Edits to an antibody Fv modelled against a Gracilimonas helix-turn-helix protein

The starting design is an antibody Fv that sits across helices and loops of its target, a helix-turn-helix domain-containing protein from Gracilimonas, using both its heavy chain (HC) and light chain (LC). All structures and outcomes here are computed predictions, untested by experiment. Residues are numbered sequentially along each chain, and those without an HC or LC label belong to the target.

Target: MKYDAELLEATSIVIRRLREEKGFSQEELAAQSGLSRSMIDRTERRERLPSLDVFLKLAPALETKASAIVSLIEKELEKKEGD

Starting design: VH: QVQLQESGPGLVKPSETLSLTCTVSGGSISRSNQIYGWIRQPPGKGLEWIGSINFRGFTTYNPSLKSRVTISVDTSKNQFSLKMNSMTAADTAVYYCARTQYYSIYSSYGGGARAFAYWGQGTLVTVSS VL: QSALTQPPSVSGAPGQRVAISCTGSSADNGILGPIHWYQQLPRTAPKLLIYGGNKRPSGVPDRFSGSQSGTSASLVITGLQPEDEADYFCQSRDLYRLYYVFGTGTKVTVL

Here is the predicted structure of the unmutated complex.
């Protein structure tokens, strides 16, 4: 499945930023969210866009809501459009 | 019981650099995945967050102060530190170090929030000639 | 950018109810995390009073309660006691830039 390169990059930036702010390795975030480390790694490497259910699992582990993560992604996309 | 204690000079000359250290006891920075922050309060005024750091060294800073602030952590000494350049009289304040506590506030998906549950007693820093 | 505005002061007689508002001021970027409340007695460090909008840490009396809707929150003190005379600060985090913001502070006076 292929996704817009800007959306993949924005999602990667947001997830990595939130993970690092919480002090999690990819393995620790995987354990905390009930996801595979491969899913997180591929998200951060811009290889896969998380589905809605993946966002719903990530959000509590990152101490936020899925709607907030999506809003952060939208703001990241606005920066790229302003280029 | 986790305790935090600020240390450093109480008097700084204008244009010089403030250097403060927070020593954490009763708990390990490297084994506690929490946020460690510096917050200041000018006399008779409100609280201002300066910046924060986690045990892996990830920092965030108040945008209004970022150009002259550096926060660092030394997990082997169980300390984190504040360095603030170009001090002026407006920087006279009580400086607090603080640590978050994680609290669960979500149901079956987990989740939570970090709030600053542990504070040092504060140290007054006066900027004067 | 993100700011939390509180009334400068509120007052009440012992036994009364007082409420302190905390209003998030965010133009287009109203992504604030949960709001926490701190009590600061004179010449002391702040003490966590309410976390996550409405939760009390162990040891905080149930006459302190909080609520949050969006970027606005309220701290309510019922059965006001003389020892409740203090400064109260709300606090949140800008989730986009990951910085913390404290409210402007409210002095509670017990008459």
């Amino acid at each position: 499945m292929k996704y817009d390169a800007e959306l993949l990059e924005a999602t990667s930036i947001v997830i990595r930023r939130l993970r690092e702010e919480k002090g999690f390795s990819q393995e620790e975030l995987a354990a905390q969210s009930g996801l595979s480390r491969s899913m997180i790694d591929r998200t951060e490497r811009r290889e896969r866009l998380p589905s809605l259910d993946v966002f719903l699992k990530l959000a509590p582990a990152l101490e936020t809501k899925a709607s907030a993560i999506v809003s952060l992604i939208e703001k990241e996309l606005e920066k790229k459009e302003g280029d | 019981q986790v305790q935090l204690q600020e240390s450093g000079p109480g008097l700084v000359k204008p244009s010089e650099t403030l250097s403060l250290t927070c020593t954490v006891s009763g708990g390990s920075i490297s084994r506690s995945n929490q946020i460690y922050g510096w917050i200041r309060q000018p006399p008779g005024k409100g609280l201002e967050w300066i910046g924060s750091i986690n045990f892996r060294g990830f920092t965030t800073y108040n945008p209004s102060l970022k150009s002259r602030v550096t926060i660092s952590v030394d997990t082997s000494k169980n300390q984190f530190s504040l360095k603030m350049n170009s001090m002026t009289a407006a920087d006279t304040a009580v400086y607090y170090c603080a640590r978050t506590q994680y609290y669960s506030i979500y149901s079956s998906y987990g989740g939570g929030a970090r709030a600053f549950a542990y504070w040092g007693q504060g140290t007054l820093v006066t900027v004067s000639s | 950018q993100s700011a939390l505005t509180q009334p400068p002061s509120v007052s009440g007689a012992p036994g009364q109810r007082v409420a302190i508002s905390c209003t998030g001021s965010s133009a287009d970027n109203g992504i604030l995390g949960p709001i926490h409340w701190y009590q600061q007695l004179p010449r002391t460090a702040p003490k966590l009073l309410i976390y996550g909008g409405n939760k009390r840490p162990s040891g905080v009396p149930d006459r302190f309660s909080g609520s949050q809707s969006g970027t606005s929150a309220s701290l309510v003190i019922t059965g006001l006691q003389p020892e409740d005379e203090a400064d109260y600060f709300c606090q949140s985090r800008d989730l986009y830039r990951l910085y913390y913001v404290f409210g402007t502070g409210t002095k509670v006076t017990v008459l």

HC N33 and HC N54 hydrogen-bond to the target backbone between E20 and K22, beside HC F58, which rests on E20 and E21. Salt bridges join HC R56 to E28, HC R114 to E63 and LC R93 to E21. LC L98 lies against R17, L18 and E21, and LC Y96 against L72 and K75. This design is the first lead.

Put simply, LC R93N is predicted to make the binder hold the target much less tightly. The arginine pairs with E21, despite the like charge of K22 nearby, and with asparagine no reliable pose emerges. A short, neutral side chain probably leaves E21 without an adequate partner.

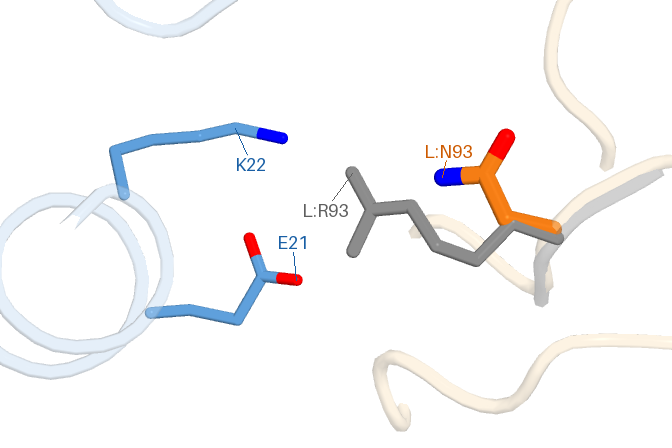
LC R93N near target E21 and K22, overlaid on the earlier pose, with the old side chain gray, the new one orange and target residues blue. The close-ups each come from a single predicted structure, whose polar contacts are dashed; the text follows the consensus of the predictions, so the two can differ.

For HC N33Y/HC G112H/LC Y96K, the prediction is sharply reduced binding. The edits replace a hydrogen-bond partner of the K22 backbone, add bulk near P60 and E63, and exchange the ring on L72 and K75 for a positive charge. The resulting pose is uncertain, and no single cause can be identified.

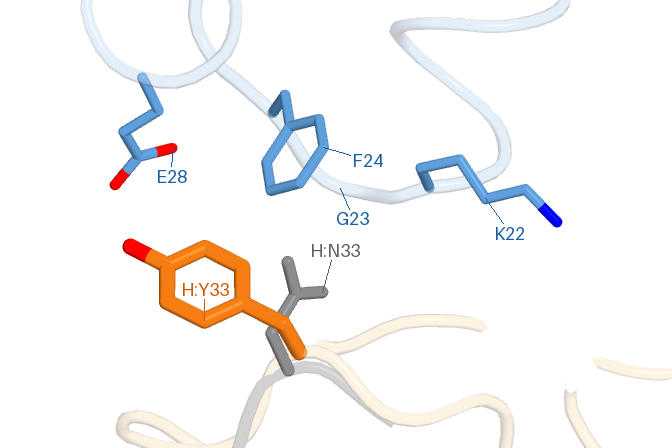
HC N33Y with target K22, G23, F24 and E28, overlaid on the earlier pose.

In the modelled complex, the HC G110N variant binds about as favorably as the current lead. Glycine grazes P60, while asparagine also reaches A59, E63 and T64, but only faintly. The edit is not kept.

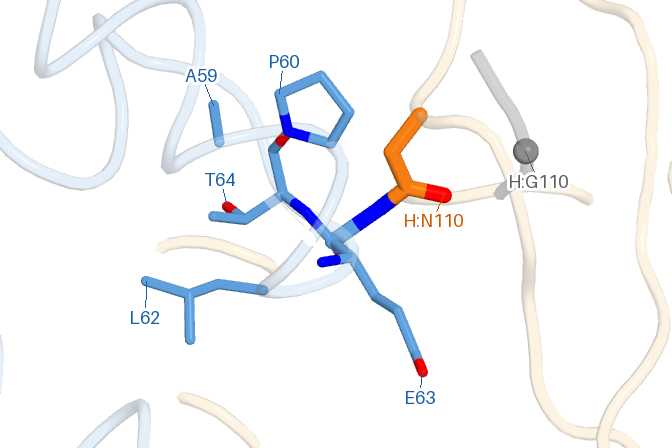
HC G110N with target A59, P60, L62, E63 and T64, the old binder overlaid on the new pose.

HC A113V is expected to tighten binding, and this variant becomes the current lead. Valine, like alanine, only brushes E63, so its own contacts do not explain the gain. Elsewhere, LC R93 now packs against E21, LC L95 meets L72, and LC Y96 hydrogen-bonds to E76. The branched side chain may act indirectly by shaping CDR-H3.

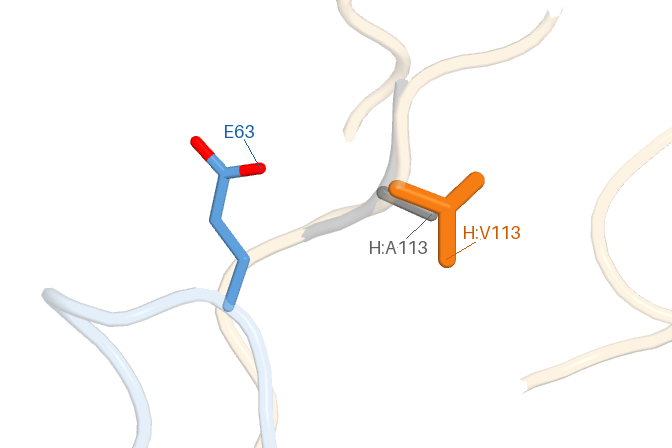
HC A113V beside target E63.

The predicted effect of HC F58L/HC R114M/LC G30E is a large loss of binding. The variant gives up the ring on E20 and E21 and the charge that pairs with E63, and adds an acid near A68 and S71. It has no dependable pose, and any of these changes could be responsible.

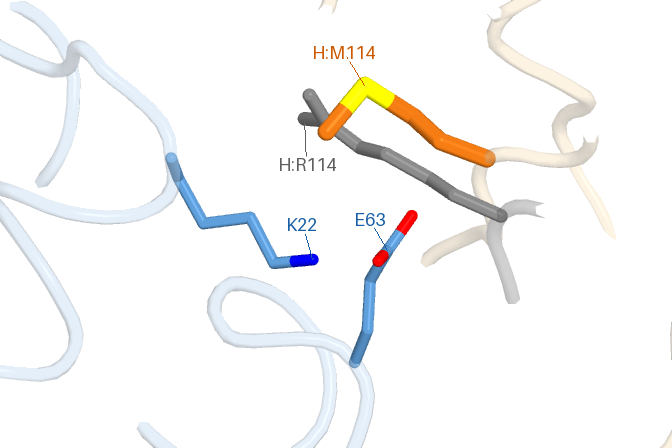
HC R114M beside target K22 and E63.

As computed, the HC N33R/HC G111S/LC R97D variant binds less favorably than the current lead. HC R33 trades the contacts with K22 and G23 for a salt bridge to E28, and HC S111 stays marginal at P60. LC D97 removes a like charge near K75 but finds no lasting partner. The LC also loses packing on E21, L72 and E76, so better charge matching seems not to compensate.

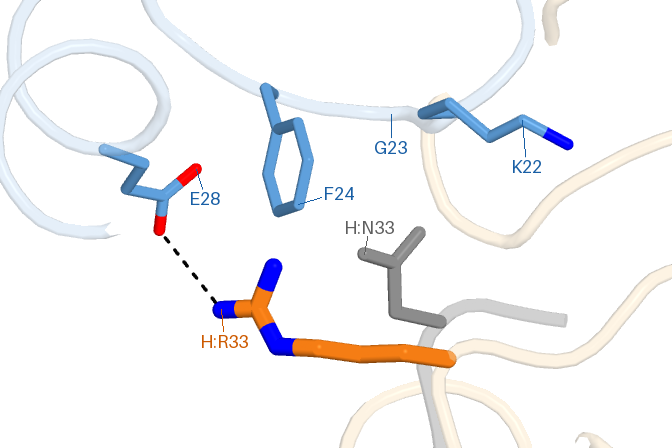
HC N33R with target K22, G23, F24 and E28.

HC Y109G/HC G110Y is predicted to make the binder grip more tightly, and both edits are carried forward. The old tyrosine hardly reaches T64, whereas the new one lies against E63, T64 and K65, although LC L95 leaves L72. Moving the ring by one position plausibly lets it cover this target loop, with the glycine perhaps giving it room.

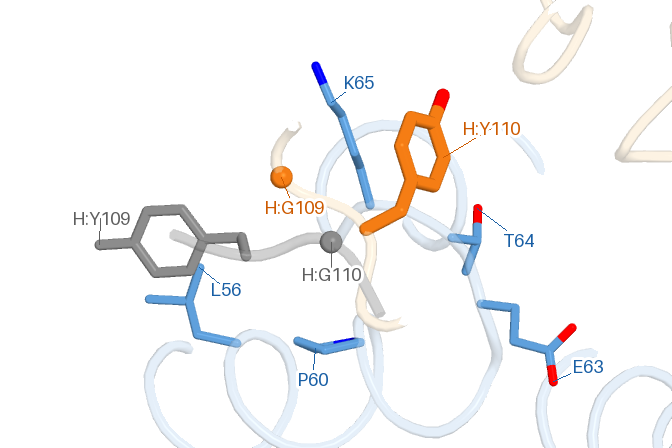
HC Y109G/HC G110Y with target L56, P60, E63, T64 and K65.

For HC G111P/HC V113I, the calculation points to greatly reduced binding. Proline gains packing on T64 and LC Y96 a backbone hydrogen bond to R17, but isoleucine loses touch with the target. HC Y110 slips off E63, HC N33 stops packing on G23, and HC R114 loses its hydrogen bond to the K22 backbone. Added rigidity or bulk may distort CDR-H3.

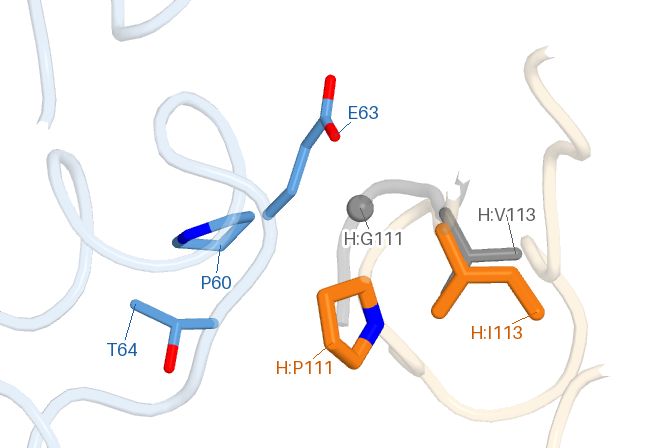
HC G111P/HC V113I with target P60, E63 and T64.

In the model, the HC F55H variant binds much as the current lead does. Histidine settles against G23, which phenylalanine only skims, while HC Y110 loses its packing on E63. The effects may cancel, and the lead is unchanged.

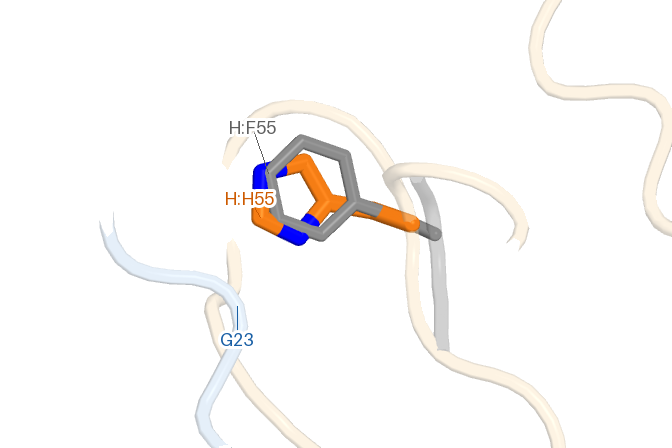
HC F55H beside target G23.

HC S108K/HC R114K/LC Y100R is expected to loosen binding greatly. LC R100 gains a salt bridge to E21, but HC K108, replacing a serine near K65, makes no stable contact. HC K114 keeps a backbone hydrogen bond with E63 but lacks arginine's salt bridge there and its hydrogen bond to K22. HC Y102 and HC Y110 also lose packing on the E63 loop, suggesting that positive charge alone cannot replace the arginine.

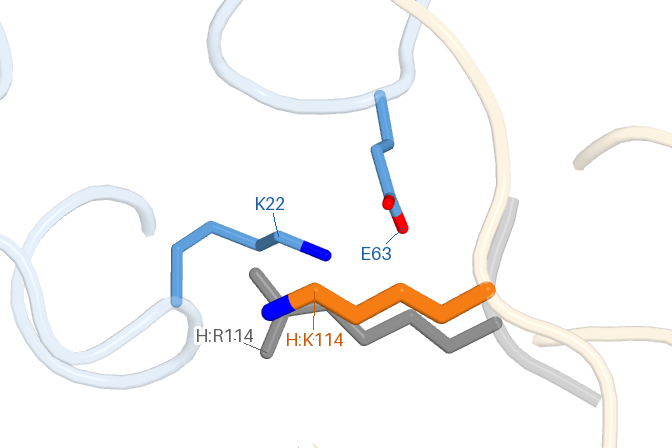
HC R114K beside target K22 and E63.

The prediction for HC F55H/LC R93F/LC Y100R is enhanced binding, and all three edits enter the current lead. LC F93 packs against E21, while LC R100, replacing a barely engaged tyrosine, takes over the salt bridge and the proximity to K22. HC H55 rests on G23, HC R56 reaches S25, and LC L95 meets T64 and L72, though HC Y110 leaves E63. Since HC F55H alone makes little difference, the LC pair probably matters, giving E21 both a ring and a countercharge.

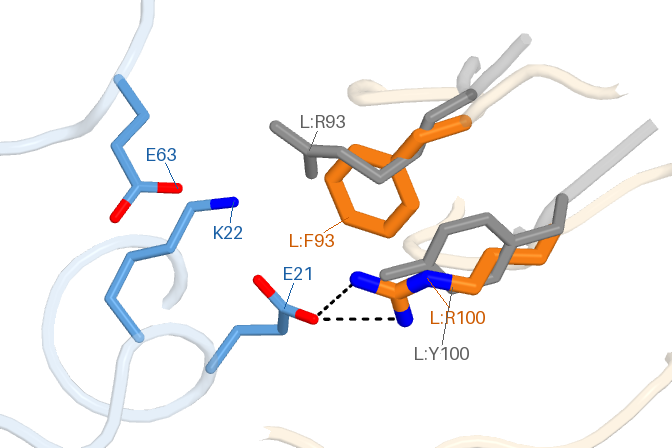
LC R93F/LC Y100R with target E21, K22 and E63.

In the computed complex, the HC S108N/HC G112Y/LC L98V variant binds less favorably than the current lead. HC N108 loses serine's backbone hydrogen bond with K65, while LC V98 still touches R17 and E21. HC Y112 packs on Q32 and makes a backbone hydrogen bond with P60, and HC Y102 moves from E63 to Q32. The new contacts appear to come at the expense of more useful ones.

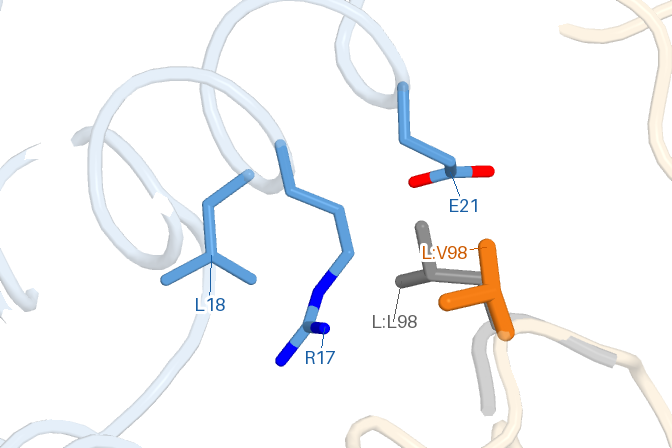
LC L98V with target R17, L18 and E21.

Put simply, HC R56V weakens predicted binding. Arginine hydrogen-bonds to the G23 backbone, lies along G23 and S25, and pairs with E28. Valine keeps none of this, and HC R114 also stops packing on K22. The site seems to need a long, positive side chain.

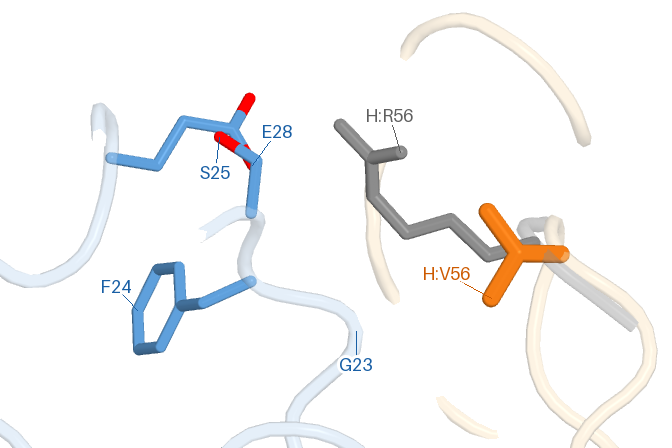
HC R56V with target G23, F24, S25 and E28.

For HC N54D/HC R56Y/HC F58W, the model indicates a steep drop in binding. Aspartate puts a negative charge where asparagine bonds to the E20 backbone, tyrosine cannot form the salt bridge to E28, and tryptophan enlarges the ring on E20 and E21. With no trustworthy pose, these explanations remain tentative.

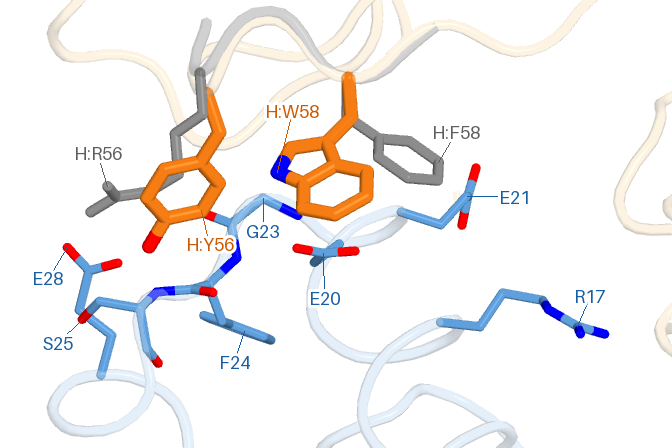
HC R56Y/HC F58W with target R17, E20, E21, G23, F24, S25 and E28, overlaid on the earlier pose.

As modelled, the HC F58H/HC S108K/LC Y96H variant binds far less favorably than the current lead. HC H58 still covers E20 and E21, but HC K108 forfeits the hydrogen bond with K65, possibly through charge repulsion. LC H96 keeps L72 and K75 while losing K79 and the backbone hydrogen bond to R17.

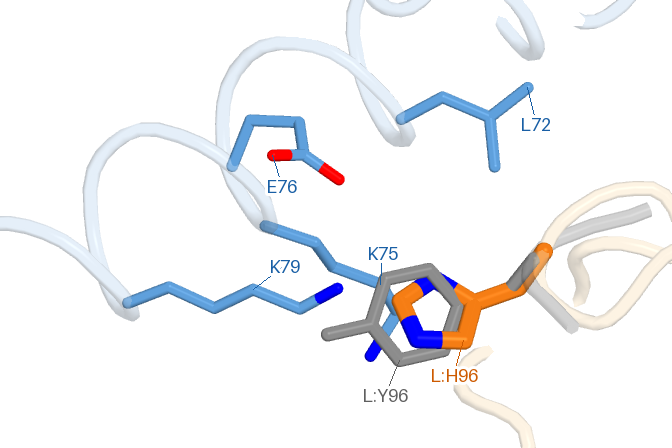
LC Y96H with target L72, K75, E76 and K79.

HC F58W/HC G112F/LC I31T is predicted to make the binder hold much less tightly. HC W58 stays on E20 and E21, and HC F112 reaches F24, Q32 and A61. LC T31 retains K75 but loses isoleucine's packing on S71 and L72. HC R114 gains a backbone hydrogen bond with E63 but sits near the like charge of K22, while HC R56 leaves S25 and HC Y102 leaves E63. Lost hydrophobic cover and a displaced CDR-H3 could both contribute.

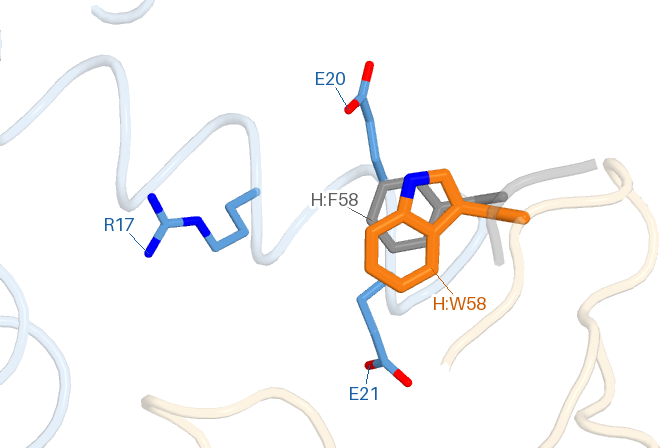
HC F58W with target R17, E20 and E21.

The best design overall carries HC F55H/HC Y109G/HC G110Y/HC A113V/LC R93F/LC Y100R. It is predicted to bind far better than the start, with a confidently modelled interface.

Final design: VH: QVQLQESGPGLVKPSETLSLTCTVSGGSISRSNQIYGWIRQPPGKGLEWIGSINHRGFTTYNPSLKSRVTISVDTSKNQFSLKMNSMTAADTAVYYCARTQYYSIYSSGYGGVRAFAYWGQGTLVTVSS VL: QSALTQPPSVSGAPGQRVAISCTGSSADNGILGPIHWYQQLPRTAPKLLIYGGNKRPSGVPDRFSGSQSGTSASLVITGLQPEDEADYFCQSFDLYRLYRVFGTGTKVTVL

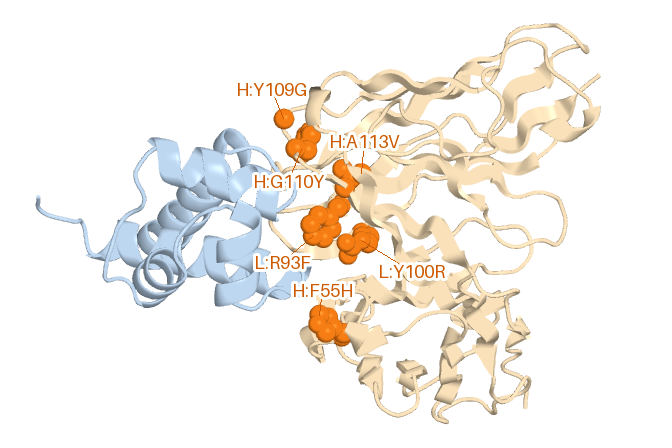
The final complex, with the target pale blue, the binder pale orange and side chains that differ from the start as orange spheres.

The predictions favor arginines facing the target's acids: HC R56 at E28, HC R114 at E63, and LC R100 at E21, with LC F93 packed alongside. Around E20 to G23, they favor small hydrogen-bonding side chains at HC 33 and HC 54 and phenylalanine at HC 58. The E63 to K65 loop suits tyrosines at HC 102 and HC 110 and serine at HC 108, with valine nearby at HC 113. The helix from S71 to K79 suits hydrophobic and aromatic cover from LC I31, LC L95 and LC Y96, while LC L98 covers R17 and E21.

The clearest things to avoid are shortening HC R56 and leaving E21 without a positive partner. The predictions also disfavor lysine at HC 108, proline at HC 111, rings at HC 112 and replacement of HC F58 or HC R114, although that evidence comes only from combined edits.